Client: The target is RNA polymerase sigma-70 factor from Bacteroides, possibly just one domain of it, and the starting design is an 86-residue minibinder.

Target: MNKNQRIENEGQILKLVSEGDSQAFRTLYMHYYDRLFNFAMLFLHSEAASEDVIGDVFFVIWKERSMLTSIPNFHPYIYQAVRNGCLNVLKSGYISKRDDIPDTELQINISTETPLDELSYKELHHAVKQAIISLPERCRIIFKMAKEDEMNHREIAETLNVKLCTVERQLLLAKAKIKEAIKPFLEKI

Starting design: PPPPLPEILTMEGLHAALVELARRAKTQEAKRIALATIFLLLADDDDDYELIRALAEPVHAYLRSDDEGERERAADRLLEVIKRAQ

Predicted complex (target, then binder):
Amino acid sequence: MNKNQRIENEGQILKLVSEGDSQAFRTLYMHYYDRLFNFAMLFLHSEAASEDVIGDVFFVIWKERSMLTSIPNFHPYIYQAVRNGCLNVLKSGYISKRDDIPDTELQINISTETPLDELSYKELHHAVKQAIISLPERCRIIFKMAKEDEMNHREIAETLNVKLCTVERQLLLAKAKIKEAIKPFLEKI
Amino acid sequence: PPPPLPEILTMEGLHAALVELARRAKTQEAKRIALATIFLLLADDDDDYELIRALAEPVHAYLRSDDEGERERAADRLLEVIKRAQ
């Protein structure tokens, strides 16, 4: 399954969930879990905390299932719910006495199936990965939402509660950083 | 058979065509150009149609050609486009 694709017939699945269909709920859960987990990890850097936030979000979705069909755009809605859950966790344990959980898994979905020269691929992948890691946190989150979660600029703005122009400016900054990382590789050709 | 040009005038189609170019390329230089283009497109907006169109033509020309000289010239045109896009 392509992890960046929207669920087919999402409106129909949401309608079935709203009517108490537990198989439809499992389908919704299975579709979103990995992406939401990776998204929560951007904030929390903790597998346990991220799992707890996802669990709480889906618990509320099931509890309030009768309202699901009134949500105009479910994709940003569920991401916003996860973001809010993450922010609440950070408030409760964000204070400086929290030992940082190492950022061991900055997952950047740049991968393609490439039967390419492995050294050239590794060199360029490393440079681009470092550029993305060097982005300011909000810029990096916005970039990953656009490229990994297939959100358009308006959906990102809604999810993060920021202006559309902020999203567009941050994506331009990410583009510039990636272009600069590629430039030395191009000059060697 | 190579994908028709209208298919590679989308971001998804262009990406797939670039992967195929990299697979078919017999020179290190052509493989490197394809790689650089793939990563350049990672940062770009799906609606940069001028850039997508400018990249799609040489990629299409490369993939449809049976002549190595023609492929080399197509790769050179692709490189020019990505250098101008910097």
């Amino acid at each position: 399954m392509n992890k960046n694709q929207r669920i087919e017939n999402e409106g129909q699945i949401l309608k079935l969930v709203s009517e108490g269909d537990s198989q439809a709920f499992r389908t919704l859960y299975m579709h979103y879990y990995d992406r939401l987990f990776n998204f929560a990890m951007l904030f929390l850097h903790s597998e346990a905390a991220s799992e707890d936030v996802i669990g709480d979000v889906f618990f509320v979705i099931w509890k309030e299932r009768s309202m699901l069909t009134s949500i105009p755009n479910f994709h940003p809605y569920i991401y916003q719910a996860v973001r809010n859950g993450c922010l609440n966790v950070l408030k409760s344990g964000y204070i400086s006495k929290r030992d940082d959980i190492p950022d061991t898994e900055l997952q950047i979905n740049i991968s393609t199936e490439t039967p390419l020269d492995e050294l050239s691929y590794k060199e360029l992948h490393h440079a681009v990965k470092q550029a993305i890691i060097s982005l300011p946190e909000r810029c990096r989150i916005i970039f990953k939402m656009a490229k990994e979660d297939e959100m358009n600029h308006r959906e990102i703005a809604e999810t993060l509660n920021v202006k559309l122009c902020t999203v567009e400016r941050q994506l331009l900054l990410a583009k510039a950083k990636i272009k600069e990382a590629i430039k030395p590789f191009l000059e060697k050709i | 058979p190579p994908p028709p040009l209208p298919e590679i005038l989308t971001m998804e189609g262009l990406h797939a065509a670039l992967v195929e170019l990299a697979r078919r390329a017999k020179t290190q230089e052509a493989k490197r150009i394809a790689l650089a283009t793939i990563f350049l497109l990672l940062a770009d907006d799906d609606d940069d149609y001028e850039l997508i169109r400018a990249l799609a033509e040489p990629v299409h020309a490369y993939l449809r050609s049976d002549d190595e000289g023609e492929r080399e010239r197509a790769a050179d045109r692709l490189l020019e486009v990505i250098k101008r896009a910097q």

How does the binder sit?

Consultant: Every contact and outcome here reflects a computed model of the complex, and none is a laboratory measurement. Residues numbered above 100 are the target's, and the rest are the binder's unless I say otherwise.

The binder's third helix supplies most of the interface. Phe39 nestles among target Ile110, Tyr121, Leu124, His125, Val128 and Ile182. In the following loop, Asp44 forms a salt bridge with Lys175, while the binder's C-terminal end rests against Lys179, Leu186 and Ile189.

Client: What does I33L do?

Consultant: Predicted binding is unchanged. In helix 3, Ile33 leans on target Ile189, whereas leucine only grazes Leu186. The starting sequence remains the working design, against which variants are compared.

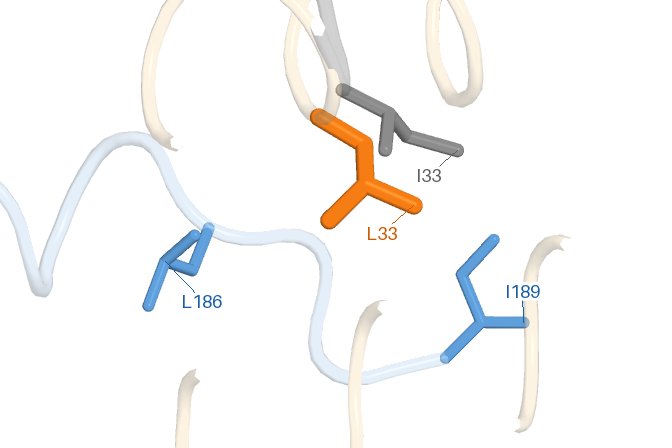
I33L beside target Leu186 and Ile189, with the old side chain gray, the new one orange and target residues blue. In every panel, a dashed line is a polar contact in that particular model; some don't hold up in repeat predictions, and the text doesn't count them.

Client: And F39W/L41K?

Consultant: The pair reduces predicted binding, and the binder no longer has a reliable placement. Tryptophan may be too bulky for the pocket around Phe39. Leu41 has no consistent target partner, but lysine there could disturb the binder's fold, so neither replacement can be singled out.

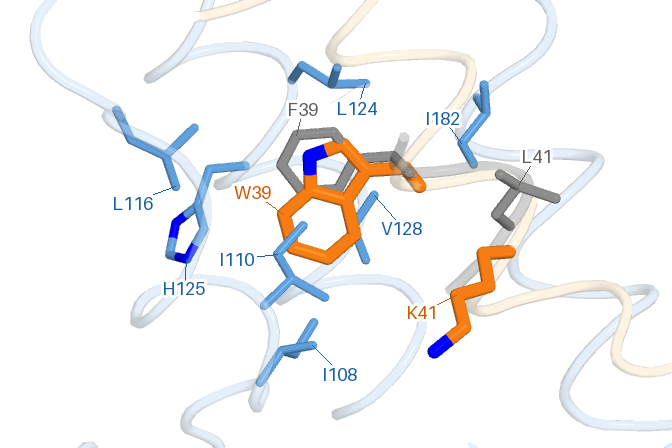
F39W/L41K with target Ile110, Leu124, His125, Val128 and Ile182.

Client: How about H15L/I38T?

Consultant: Predicted binding is reduced. His15 in helix 2 and Ile38 in helix 3 merely brush target Thr112, yet replacing them leaves the docking uncertain. Such faint contacts don't explain the loss.

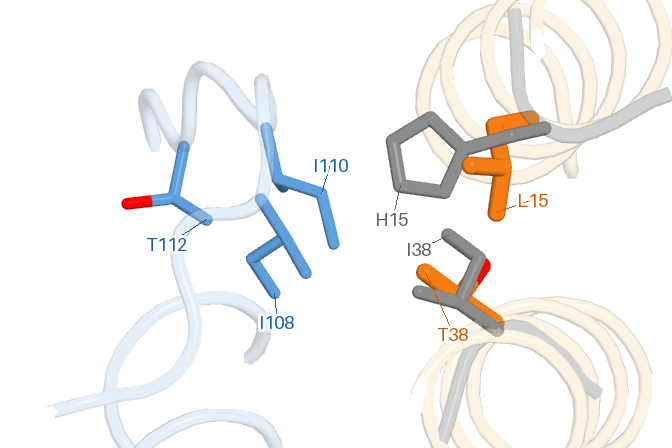
H15L/I38T near target Ile108, Ile110 and Thr112.

Client: What happens with Q28P?

Consultant: Predicted binding stays about level. Gln28, early in helix 3, only skims target Ser120, and proline finds no lasting partner. Helices often tolerate proline near their start, which may apply here.

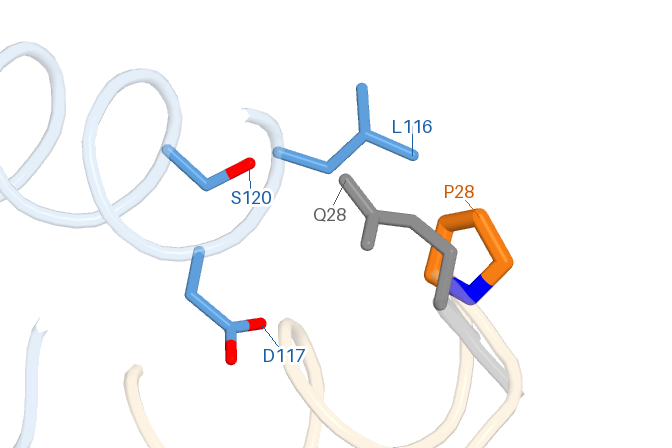
Q28P near target Leu116, Asp117 and Ser120.

Client: And L40Y/A43D?

Consultant: This variant has reduced predicted binding and no dependable docked position. Leu40 lies against target Lys179, and Ala43 against Lys175 and Ile178. A larger ring or a partly buried charge could be hard to accommodate at this end of helix 3.

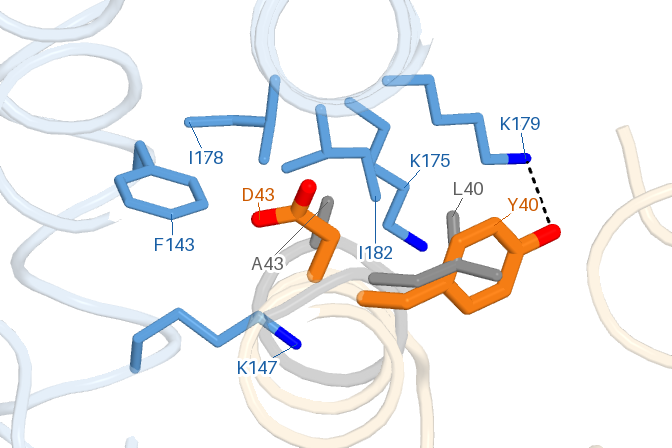
L40Y/A43D with target Lys175, Ile178 and Lys179.

Client: What about F39R alone?

Consultant: Predicted binding is reduced, and the model cannot settle where the binder belongs. Arginine brings a charge to phenylalanine's largely hydrophobic pocket, where shedding its water is probably costly.

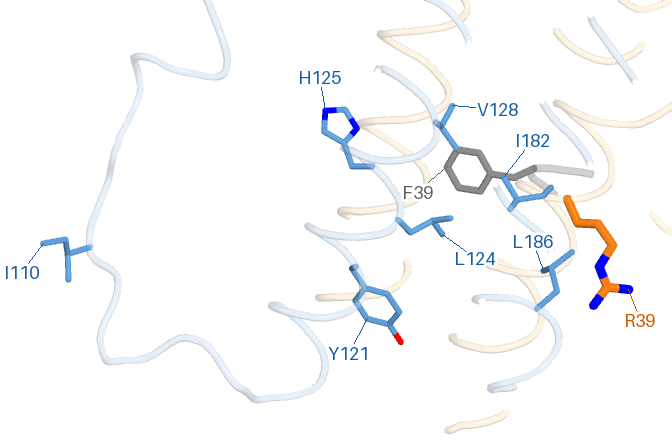
F39R among target Tyr121, Leu124, Val128 and Ile182.

Client: How does L35F fare?

Consultant: It improves predicted binding. Phenylalanine keeps leucine's contacts from helix 3 to target Ser120 and Tyr121 and also reaches Glu118, while Leu42 settles against Lys147. The broader ring plausibly covers this surface better. L35F joins the working design.

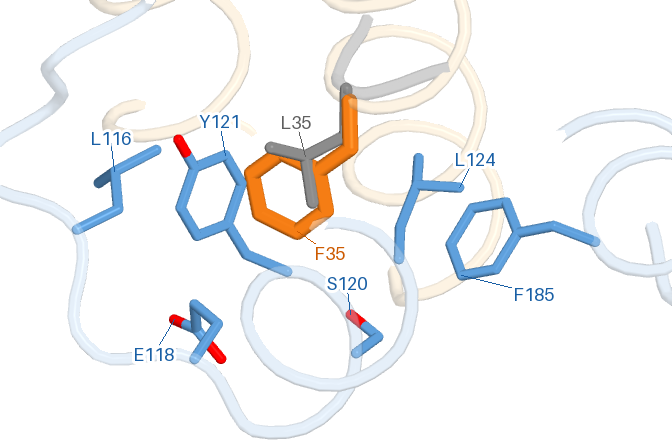
L35F beside target Glu118, Ser120 and Tyr121.

Client: And F39M/Q86L?

Consultant: Predicted binding is improved, and both replacements carry forward. Methionine occupies the same pocket, though without touching Ile110. At the binder's tip, Gln86 met target Leu186, whereas leucine lies against Lys179, Ile182 and Lys183. Lysine's long hydrocarbon stem can suit a nonpolar neighbor. Helix 2 also gains contacts with Pro115 and Leu116 as helix 5 loses some. This pair alone cannot tell us which replacement matters.

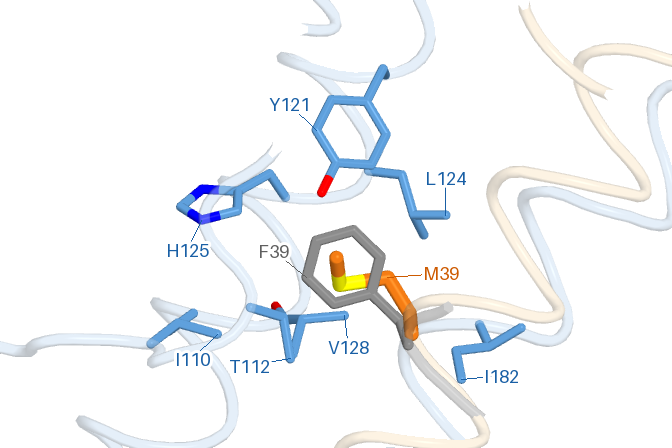
F39M among target Tyr121, Leu124, His125, Val128 and Ile182.

Client: What does D45N do?

Consultant: It leaves predicted binding unchanged. The loop's aspartate lightly touches target Lys147 and His153, and asparagine is just as loosely placed near Ala146, Lys147 and Leu171. Asp45 stays.

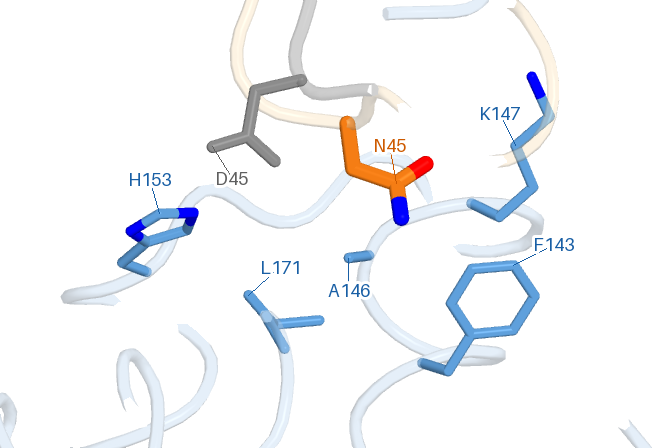
D45N near target Ala146, Lys147, His153 and Leu171.

Client: And M11V?

Consultant: There is no real change in predicted binding. Valine gives up a contact between helix 2 and the target's Met1, which therefore seems dispensable. The working design keeps Met11.

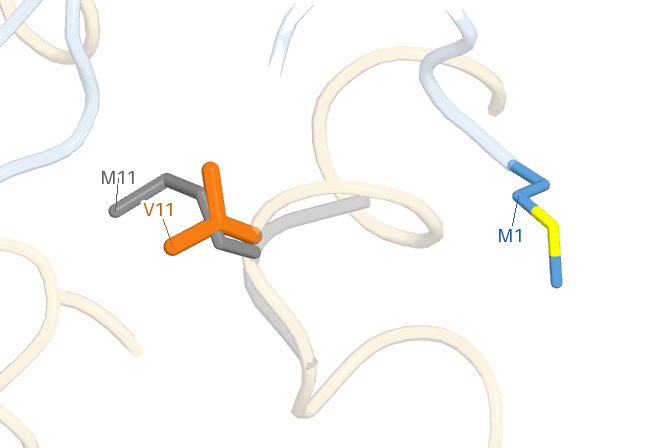
M11V near target Met1.

Client: What about E29F/R32K?

Consultant: Together they reduce predicted binding. In helix 3, Glu29 touches target Ile189, while Arg32 hydrogen-bonds to the Phe185 backbone and lies along Phe185, Lys188 and Ile189. Afterward, Phe29 has no stable partner, Lys32 scarcely reaches Ile189, and the binder shifts, losing the salt bridge from Lys31 to Glu118. Arginine's flat, hydrogen-bonding head may help hold the alignment, though its role isn't isolated.

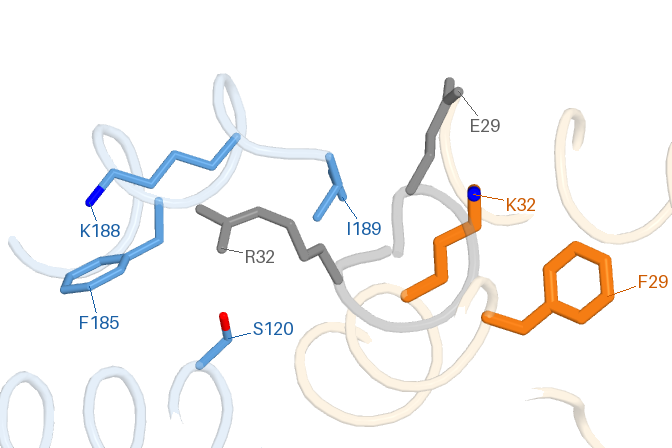
E29F/R32K with target Phe185, Lys188 and Ile189.

Client: How does L42D/L86F come out?

Consultant: Predicted binding is sharply reduced. Leu42 contacts target Ile110 and Phe143 and makes a backbone hydrogen bond to Lys147. Aspartate trades all of this for contact and a hydrogen bond with Ser111. Phe86 retains Lys179 and Lys183 but loses Ile182. Lost hydrophobic contact at either position could contribute.

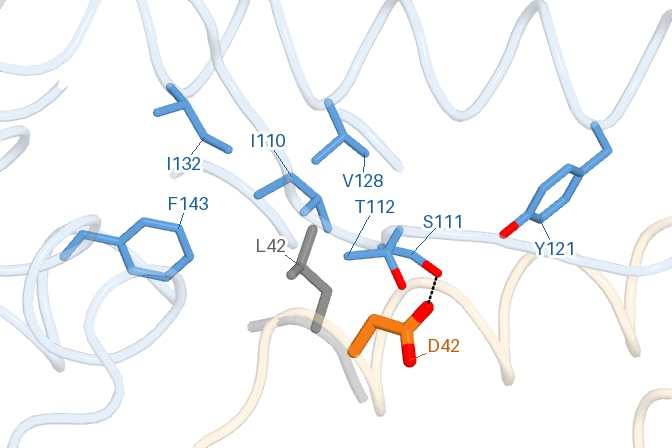
L42D beside target Ile110, Ser111 and Phe143.

Client: And E12Y/D44E?

Consultant: Predicted binding is essentially unchanged. In helix 2, Glu12 grazes the target's Lys3, while tyrosine rests on the target's Met1. Glu44 preserves aspartate's backbone hydrogen bond to Lys147 and salt bridge to Lys175, and adds a bridge to Lys179. Surface salt bridges often yield little because water competes for the charges. Neither replacement is kept.

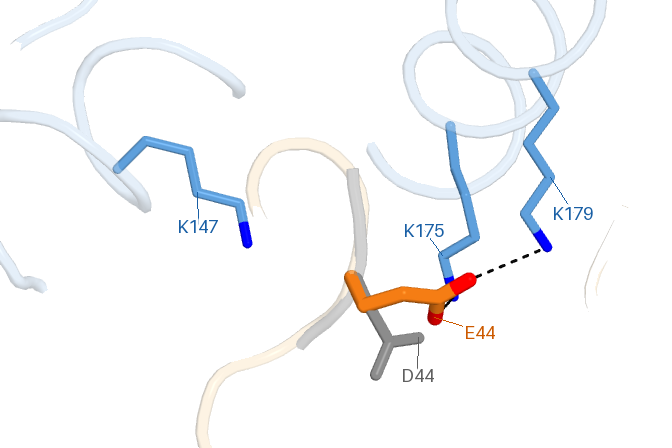
D44E with target Lys147, Lys175 and Lys179.

Client: What of L42E/D44Y?

Consultant: Predicted binding holds steady, so the working design stands. Glu42 loses Phe143 but, unlike aspartate, keeps Ile110 and the Lys147 bond, and it hydrogen-bonds to the Ser111 backbone. Its longer chain may partly stand in for leucine. Tyr44 exchanges the salt bridge for contact with Lys175 and Lys179, hydrogen-bonding to the latter. The two effects could also offset each other.

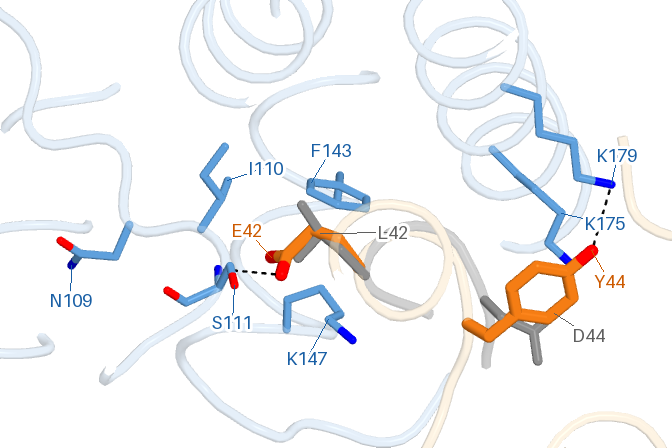
L42E/D44Y with target Ile110, Ser111, Lys147, Lys175 and Lys179.

Client: And E29R?

Consultant: Reversing this charge leaves predicted binding unchanged. Both side chains lean on target Ile189, suggesting that the sign of the charge matters little here. Glu29 remains.

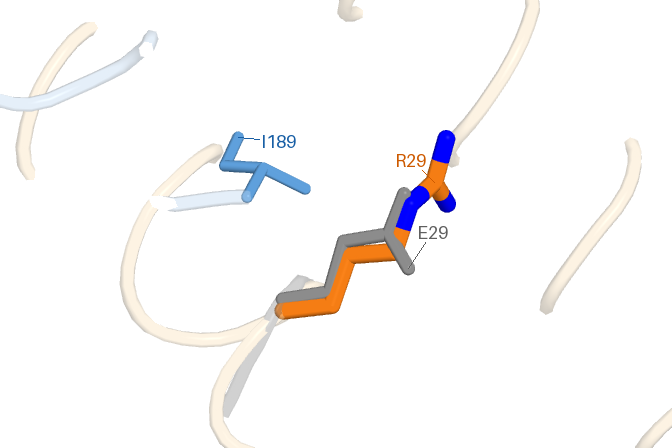
E29R beside target Ile189.

Client: What does M39F do?

Consultant: Predicted binding is about the same, and Met39 stays. Both residues contact target Tyr121, Leu124, His125, Val128 and Ile182. Because this variant restores phenylalanine while keeping Leu86, it points to Q86L as the source of the earlier paired gain.

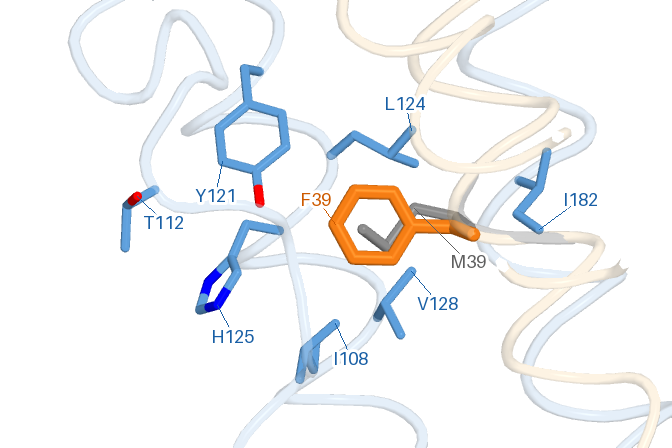
M39F among target Tyr121, Leu124, His125, Val128 and Ile182.

Client: And D44I?

Consultant: Predicted binding is improved, and the replacement is kept. Isoleucine maintains the backbone hydrogen bond to target Lys147, while neighboring Asp45 takes over the Lys175 salt bridge. Ala43 gains contact with Lys179, and Leu79 regains Ile189. Isoleucine makes no new contact itself, so the benefit may come from rearranging the loop.

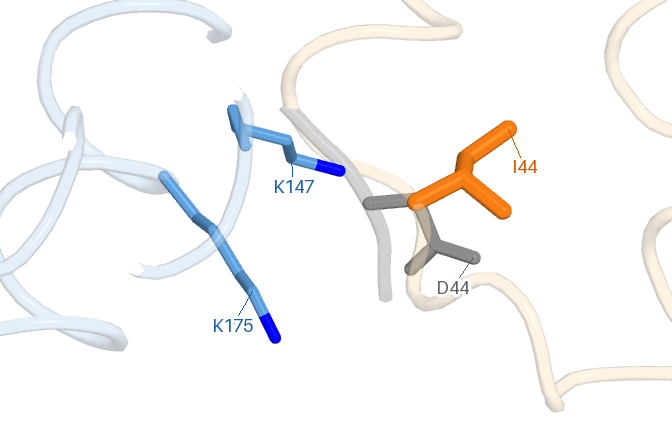
D44I beside target Lys147 and Lys175.

Client: Which design ranks best overall?

Consultant: The one carrying L35F/F39M/D44I/Q86L. Its predicted binding is greatly improved over the start, and its interface is modelled with confidence.

Final design: PPPPLPEILTMEGLHAALVELARRAKTQEAKRIAFATIMLLLAIDDDDYELIRALAEPVHAYLRSDDEGERERAADRLLEVIKRAL

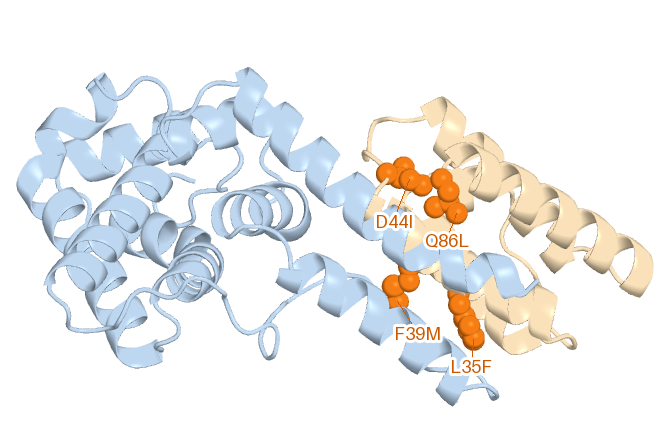
The final complex, with the target pale blue, the binder pale orange and side chains that differ from the start as orange spheres.

Client: So what does this target want from a binder?

Consultant: The predictions favor a hydrophobic face on helix 3. That means phenylalanine or methionine at 39 in the pocket around target Leu124, Val128 and Ile182, phenylalanine over leucine at 35 against Tyr121, and a side chain at 42 that reaches Ile110. At the binder's tip, they favor leucine at 86 against Ile182 and the nearby lysines.

Around that face, the favored design keeps Arg32 bonded to the Phe185 backbone, backbone hydrogen bonds from 42 and 44 to Lys147, and isoleucine at 44 with Asp45 pairing with Lys175.

The predictions argue against arginine at 39. They also disfavor F39W/L41K, H15L/I38T, L40Y/A43D, E29F/R32K and especially L42D/L86F, although those warnings apply to the pairs and cannot be pinned on either member.